Changes to a minibinder against thiol-disulfide isomerase

The target is thiol-disulfide isomerase from Alteromonadaceae.

Target sequence: MQKNFITRRARFFRQCLNIAVLIASVTTLNGCVSTQNESPYTYAPSASPYQDVVNAQQRAVEQSKLLLVVLGAQWCHDSTGLAERFATKEMDLILRAHYETVFVDVGTLEDRRNITERFDYPIYYATPTVMVVEPKTSALLNRTSMDIWGRADSIPLSEYIQYFFRFPAMTTAQKAPFINWEATDEEEAYNKEQALRLQSAYDKLGPLLALDLQGNTPQGLNELWKETKGFRTELQKTLIKRAELTLDSESGNGVNTTPALRHYNPFSWEHN

Starting binder sequence: SVEATLREFRERIDRIADPDLREDLRSFFDYFKGFVPTFRRQGDDDALAGYLRAFRETLAHAEEEDAEAQQ

Computed backbone of the complex, before any changes:
């Protein structure tokens, strides 16, 4: 399945919808959003995505709901596939009852570390990235399962329902390990260093991806993208496995299986 | 009992006035009921209680929306 082909066909339909949204946005100055013919589950550009998340977190506390933060982009078929599942009747019922949901547009791989770091997560390793948050503590409840969402368009609706209904069903005892979870100082320093490096790759990719979305695919984009995806996938795998082992070690089980904090070779375009 | 709770949920869903909301809740309830045997086989009473509470909260929120829409 070619990602660019699907994105361009979906972009045609989104262009018609975006024109209607743009017209309504031009006519309102008080922050009202035109919702004519629009799902609330969309990655709309925002002047302050960080403030949108802070505001959603406040509402989640006030309404005794969880906070659900989704980082993604309209050009990404997994991001739009997730949004489509969220818009189904069953998911919308769950989401409206239990979550304050905020979608964050990452554009063409813009830096959103100020958002992910708010929830003790180093960077987004995929689009979409889904954060289920206990809003009073900012604890990331889905810390050990976030990697599944990189393939969100391949996940059937029944698994969405099961996944997002699980977190409201958690007891205080089930939440406590996630609320008390901390990276070690060594892990925190390592994750920050690797997140800086990954964001540098995103900064290199972003302009090239923007040209590709305009129909002008730059030379070398596919190789840079492939190398970056390989790096971020390995980083996320290690991050999640170490978190799993920390959470399990409170039960006394996963002794002596902690994966090492790997040193990665420079990217092919990096020169030392 | 679990059976009495499930009957309560069904009866409350059937009283939803908005026919589209009522049908959506029926579909979700049928899916939700599918989990009960699994939790019982596992003997996980805490998980079962958590899921029943979460469904009751979903239903309560839907009832509030239904009542507001009827005004």
């Amino acid at each position: 399945m070619q990602k660019n082909f699907i994105t361009r066909r979906a972009r045609f339909f989104r262009q018609c919808l975006n024109i209607a949204v743009l017209i309504a946005s031009v006519t309102t100055l008080n922050g009202c959003v035109s919702t004519q013919n629009e799902s609330p589950y969309t990655y709309a550009p925002s002047a302050s995505p960080y403030q949108d998340v802070v505001n959603a977190q406040q509402r989640a506390v006030e309404q005794s709901k969880l906070l659900l933060v989704v980082l993604g982009a309209q050009w990404c078929h997994d991001s739009t596939g997730l949004a489509e599942r969220f818009a189904t009747k069953e998911m919308d019922l769950i989401l409206r009852a239990h979550y304050e949901t905020v979608f964050v547009d990452v554009g063409t791989l813009e830096d959103r570390r100020n958002i992910t770091e708010r929830f003790d997560y180093p960077i987004y390793y995929a689009t979409p990235t889904v954060m289920v948050v206990e809003p009073k503590t900012s604890a990331l409840l889905n810390r050990t399962s976030m990697d599944i969402w990189g393939r969100a368009d391949s996940i059937p609706l029944s698994e969405y329902i099961q996944y997002f209904f699980r977190f409201p069903a958690m007891t205080t005892a089930q939440k406590a390990p996630f609320i008390n979870w901390e990276a070690t100082d060594e892990e925190e320093a390592y994750n920050k260093e690797q997140a800086l490096r990954l964001q540098s790759a995103y900064d290199k990719l972003g302009p090239l991806l923007a040209l590709d979305l305009q129909g002008n695919t730059p030379q070398g984009l596919n190789e840079l993208w492939k190398e970056t995806k390989g790096f971020r996938t390995e980083l996320q795998k290690t991050l999640i496995k170490r978190a799993e082992l920390t959470l399990d070690s409170e039960s006394g089980n996963g002794v002596n299986t902690t994966p090492a904090l790997r040193h990665y070779n420079p990217f092919s375009w990096e020169h030392n | 009992s679990v059976e009495a709770t499930l009957r309560e949920f069904r009866e409350r869903i059937d009283r939803i006035a908005d026919p589209d909301l009522r049908e959506d809740l029926r579909s979700f309830f049928d899916y939700f009921k599918g989990f009960v045997p699994t939790f019982r086989r596992q003997g996980d009473d805490d998980a079962l209680a958590g899921y029943l509470r979460a469904f009751r909260e979903t239903l309560a929120h839907a009832e509030e929306e239904d009542a507001e829409a009827q005004q």

All structures and outcomes described here are computed predictions, not verified by measurement.

The first mutant combines G50A and A54Y in helix 3 of the starting binder. Gly50 only grazes target Ala169, while Ala54 rests against target Phe165, Pro168 and Ala169 and hydrogen-bonds through its backbone to His98. Which way does predicted affinity shift?

Sharply downward, so the start remains the working design. No reliable bound arrangement emerges. Tyrosine may be too bulky for the space alanine occupies, although either change could be responsible.

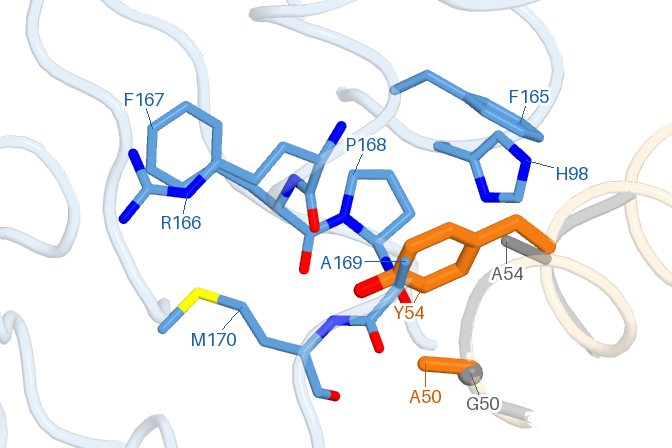
G50A and A54Y are overlaid on the earlier pose, with old side chains gray, new ones orange and target residues, including His98, Phe165 and Ala169, blue. Each close-up shows one of several predicted models, with close polar atoms joined by dashes; a bond that most other predictions lack is treated as absent in the text.

A54W replaces the same alanine, and E57T replaces a helix 3 glutamate lying against target His98. True or false: this pair would boost predicted affinity.

False; it falls steeply, and the binder's placement becomes uncertain. Crowding at position 54 is again plausible, but its effect cannot be separated from that of E57T.

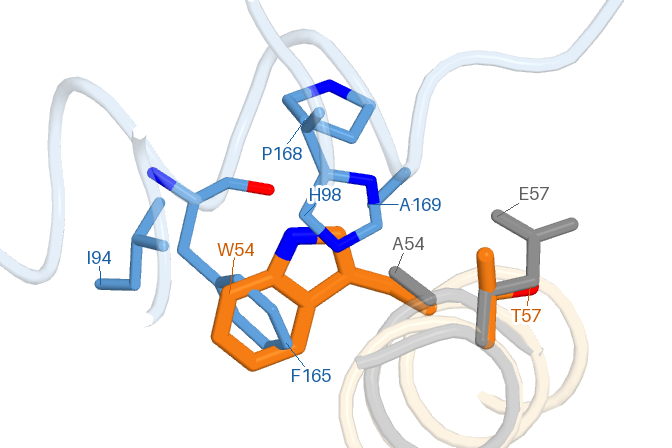
A54W and E57T are overlaid on the earlier pose near target His98, Phe165 and Pro168.

Binder His61, in helix 3, touches target Arg96 and Ala97 and hydrogen-bonds to the Arg96 backbone. Does H61D leave modelled binding unchanged?

No, it weakens greatly, with no dependable pose. Aspartate is shorter and ordinarily cannot donate a side-chain hydrogen bond, so it probably cannot replace the ring's contacts.

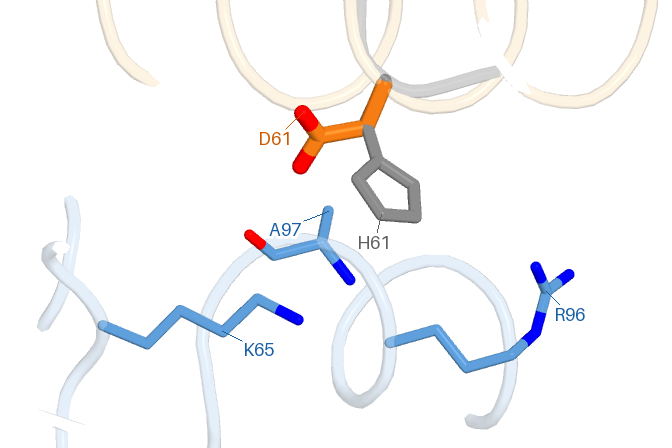
H61D is overlaid on the earlier pose beside target Lys65, Arg96 and Ala97.

E57Q removes the charge from the binder glutamate that meets target His98. How would you rate it?

Harmful to binding, as predicted here. Gln57 still meets that histidine, but binder Ala54 loses contact with target Pro168 and Ala169. The charge may help seat helix 3.

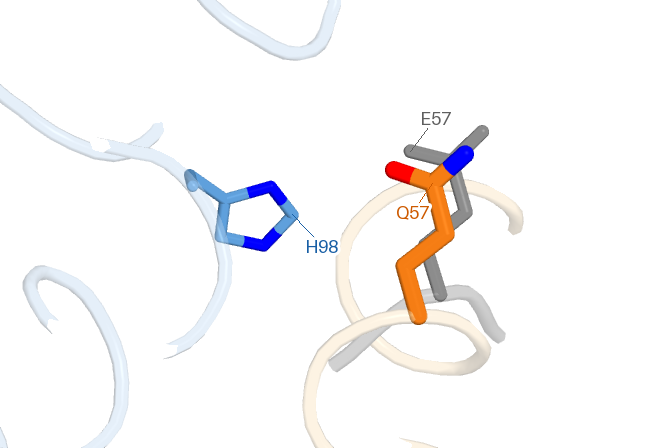
E57Q is shown beside target His98.

In helix 2, binder Leu25 leans on target Leu93. Predict the direction in which L25H shifts affinity.

Downward; computed affinity drops a long way, and no clear docking position is found. A polar ring is probably a poor partner for the target's leucine.

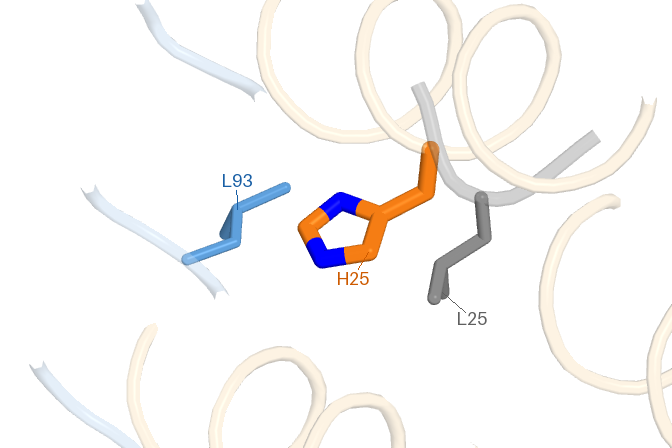
L25H is shown beside target Leu93.

Binder Tyr31, also in helix 2, covers target Ser158 and Ile161 and hydrogen-bonds to the Ser158 backbone. True or false: Y31I would raise predicted affinity.

False; it goes down, and the pose is uncertain. Isoleucine has no hydroxyl and likely lacks the reach to cover the same surface.

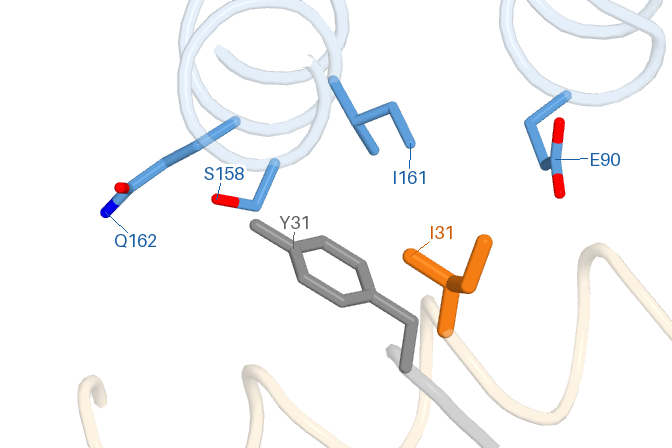
Y31I is shown with target Glu90, Ser158, Ile161 and Gln162.

E64R and E68A replace two glutamates late in the binder's helix 3, neither in lasting contact with the target. Does modelled binding stay the same?

No, it strengthens, and this mutant becomes the working design. Neither new residue makes steady contact either, so contacts do not explain the gain. Reduced charge repulsion along the helix is one possibility.

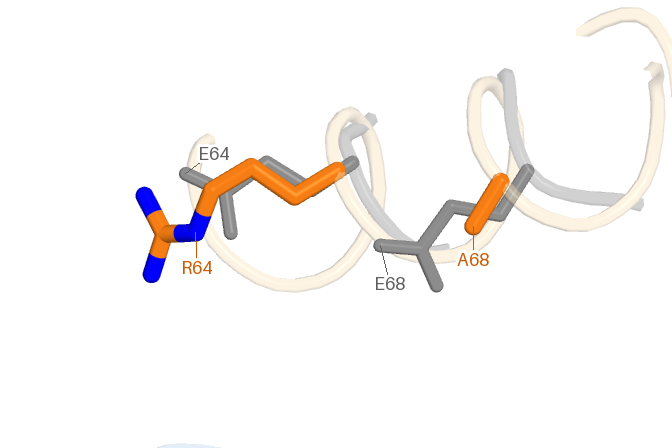
E64R and E68A are shown with no target residue near enough to draw.

Binder Leu25 now only brushes target Leu93. How does L25F rate as a modification?

Very harmful to predicted binding, leaving no trustworthy pose. Since both histidine and the nonpolar phenylalanine fare badly here, shape seems to matter beyond polarity alone.

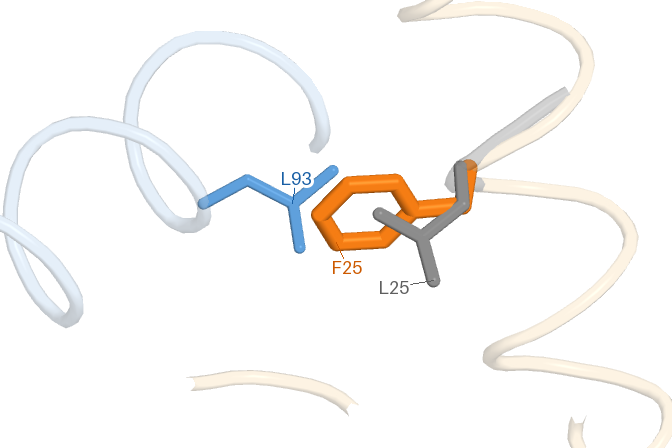
L25F is overlaid on the earlier pose next to target Leu93.

The next mutant pairs Y51F with H61Y in helix 3. Binder Tyr51 sits against target Phe165 and Ala169, while binder His61 holds its contacts with target Arg96 and Ala97. Which way does computed affinity move?

Downward. The binder shifts, with Phe51 touching target Gln162 and Phe165, and Tyr61 keeping its neighbors but lacking the hydrogen bond. New contacts form with target Leu93 and Ile161, while binder Ala54 leaves target Pro168. The missing bond may contribute, though neither change is tested alone.

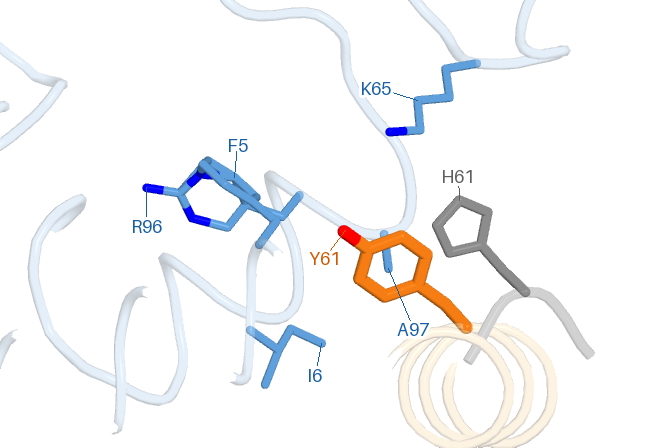
H61Y is shown with target residues including Lys65, Arg96 and Ala97.

Binder Val36, in helix 2, has no consistent contact with the target. True or false: V36L would boost predicted affinity.

True, and by a wide margin, so V36L joins the working design. Leu36 also makes no regular target contact, but binder Ser27 and Tyr31 now reach target Glu90, and binder Phe35 reaches target Ile161. Tyr31 gives up its hydrogen bond to target Ser158. Leucine favors helices more than valine does and may settle helix 2 into a better position.

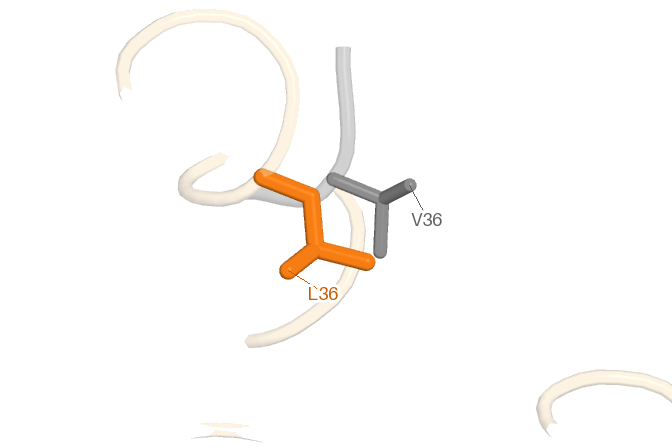
V36L is shown with no target residue in drawing range.

Binder Ser27, in helix 2, touches target Glu90 and hydrogen-bonds to it. Does S27H leave expected binding unchanged?

No, it drops sharply. His27 scarcely meets the glutamate, although binder Phe35 gains contact with target Phe165. The small hydroxyl probably offers a bonding geometry that the ring cannot match.

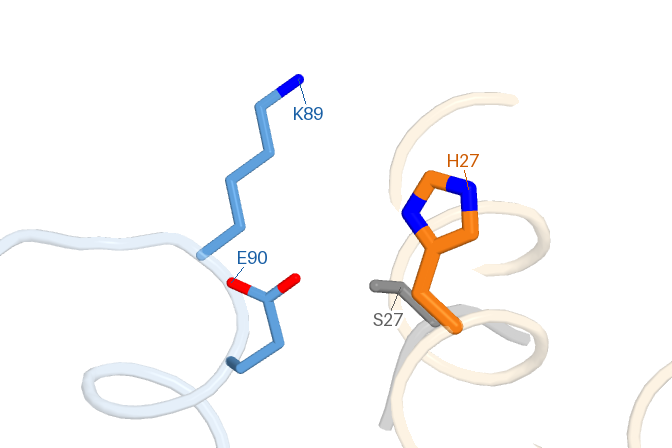
S27H is shown beside target Lys89 and Glu90.

D24P and F28W both alter the binder's helix 2, where Asp24 contacts target Lys89 and Phe28 nestles against target Ile94, Ile161 and Phe165. How would you rate the pair?

Harmful to modelled binding. Pro24 touches target Lys89 and Glu90, while Trp28 loses target Ile94. The binder moves and gains contacts, including a salt bridge from Asp20 to target Lys89, but its Ser27 and Tyr31 let go of target Glu90. Either tryptophan's bulk or proline's rigid backbone could be displacing the helix.

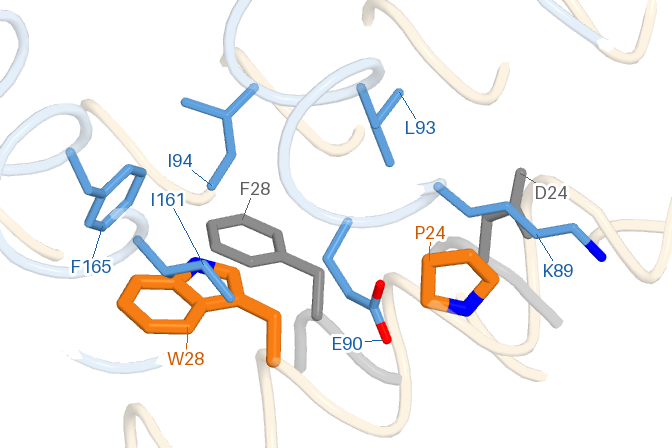
D24P and F28W are shown with target residues including Lys89, Glu90, Ile94 and Phe165.

Binder Phe35 in helix 2 lies on target Ile161 and Gln162, and binder Thr58 in helix 3 touches target Ala97 and hydrogen-bonds to His98. Predict how F35V with T58Y shifts affinity.

Far downward in the prediction, with no settled pose. Valine may leave a gap, tyrosine may crowd the target, or both.

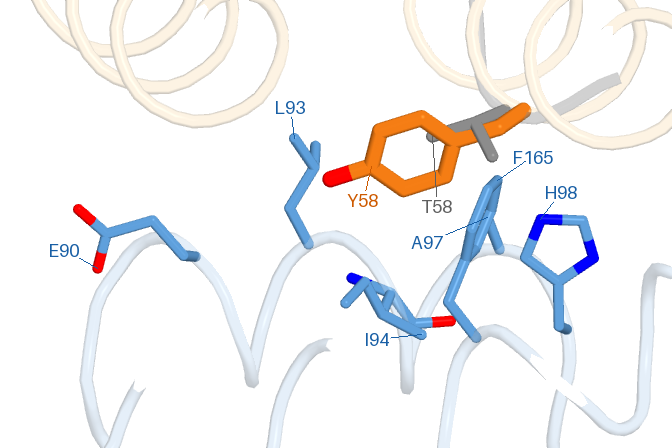
T58Y is overlaid on the earlier pose near target Leu93, Ile94, Ala97 and His98.

F28L replaces the binder ring that meets target Ile94, Ile161 and Phe165. True or false: it would increase computed affinity.

True, and the working design takes on F28L. Leu28 keeps those partners and adds target Glu90 and Leu93. Binder Tyr31 gains target Leu157, and binder Tyr51 touches target Gln162 and hydrogen-bonds to its backbone, though binder Arg53 loses its bond to target Met170. The smaller nonpolar side chain likely lets the surfaces fit more closely.

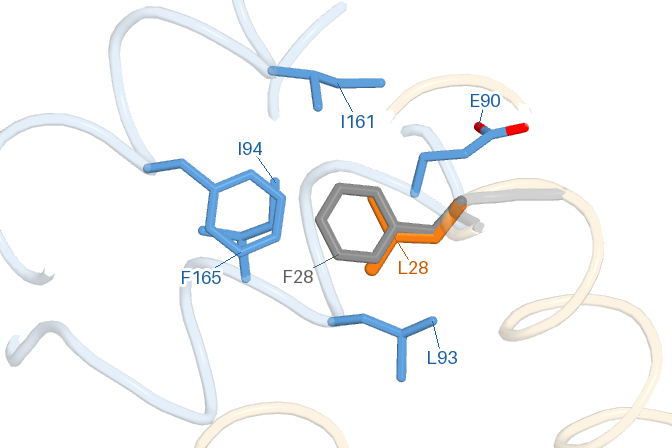
F28L is shown with the old binder overlaid on the new pose, among target Glu90, Leu93, Ile94, Ile161 and Phe165.

L28Y puts tyrosine in place of that binder leucine, in the same largely nonpolar patch. Is predicted binding unchanged?

No, it is much weaker, and the binder cannot be placed reliably. Tyrosine restores a bulky ring and may also bury a hydroxyl without a partner.

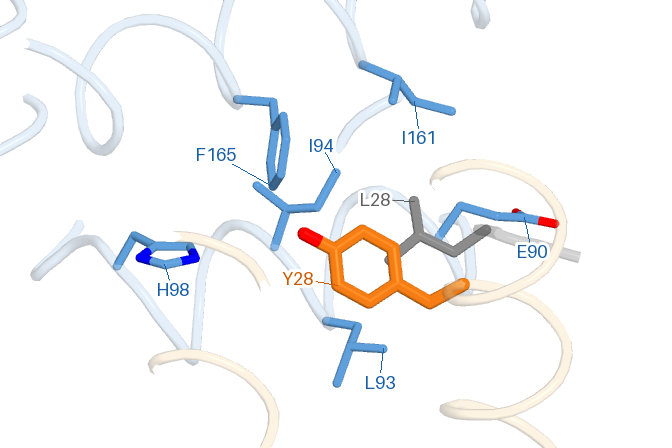
L28Y is shown with target residues including Leu93, Ile94, His98 and Phe165.

Binder Tyr51 spans target Gln162, Phe165, Arg166 and Ala169, bonding to the Gln162 backbone, and binder Ala54 has its original contacts. How does Y51R with A54E rate?

Very harmful to expected binding. Arg51 retains only target Arg166, while Glu54 presses against target His98, Phe165, Pro168 and Ala169 without the backbone hydrogen bond. Losing the ring and putting charge in a tight, mostly nonpolar site could both contribute.

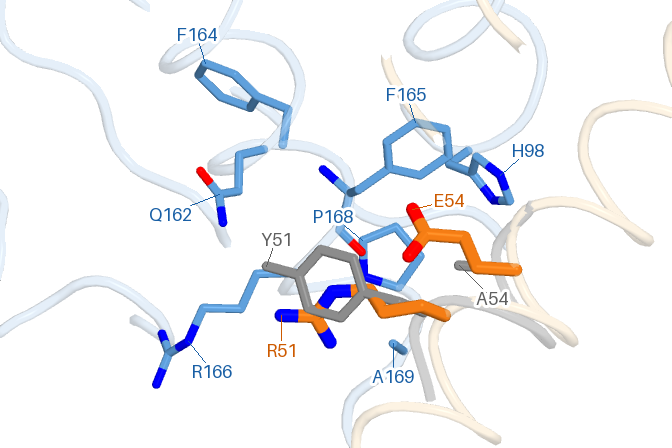
Y51R and A54E are shown with target residues including His98, Gln162, Phe165 and Arg166.

The best design overall carries F28L, V36L, E64R and E68A, and is predicted to bind far better than the start, with a confidently modelled interface.

Final binder sequence: SVEATLREFRERIDRIADPDLREDLRSLFDYFKGFLPTFRRQGDDDALAGYLRAFRETLAHAEREDAAAQQ

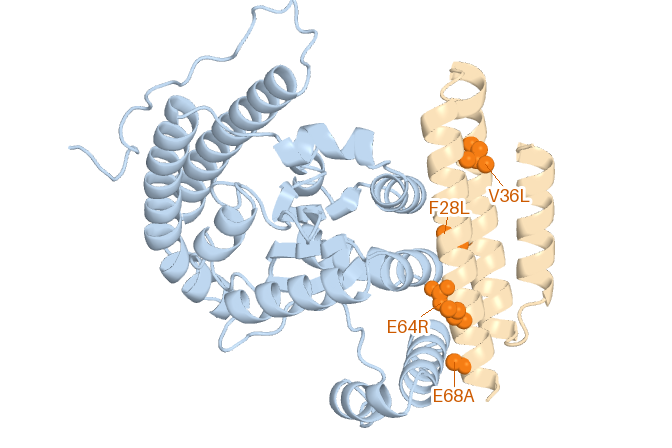
The whole final complex is shown with the target pale blue, the binder pale orange and side chains that differ from the start as orange spheres.

The predictions favor a binder whose helices 2 and 3 cover the target's nonpolar patch of Leu93, Ile94, Ile161 and Phe165. On the binder, that means leucines at 25 and 28, aromatic rings at 31, 32, 35, 51 and 55, and probably a residue as small as alanine at 54. Polar links border the patch: binder Ser27, Thr58 and His61 hydrogen-bond to target Glu90, His98 and the Arg96 backbone, respectively, and binder Glu65 forms a salt bridge with target Arg96.

Elsewhere on the binder, the predictions favor Leu36, Arg64 together with Ala68, and glutamate over glutamine at 57. They argue against rings at 25, 27 and 28, isoleucine at 31 and aspartate at 61. Bulky replacements at 54 and 58 also look best avoided, though that evidence comes only from paired changes.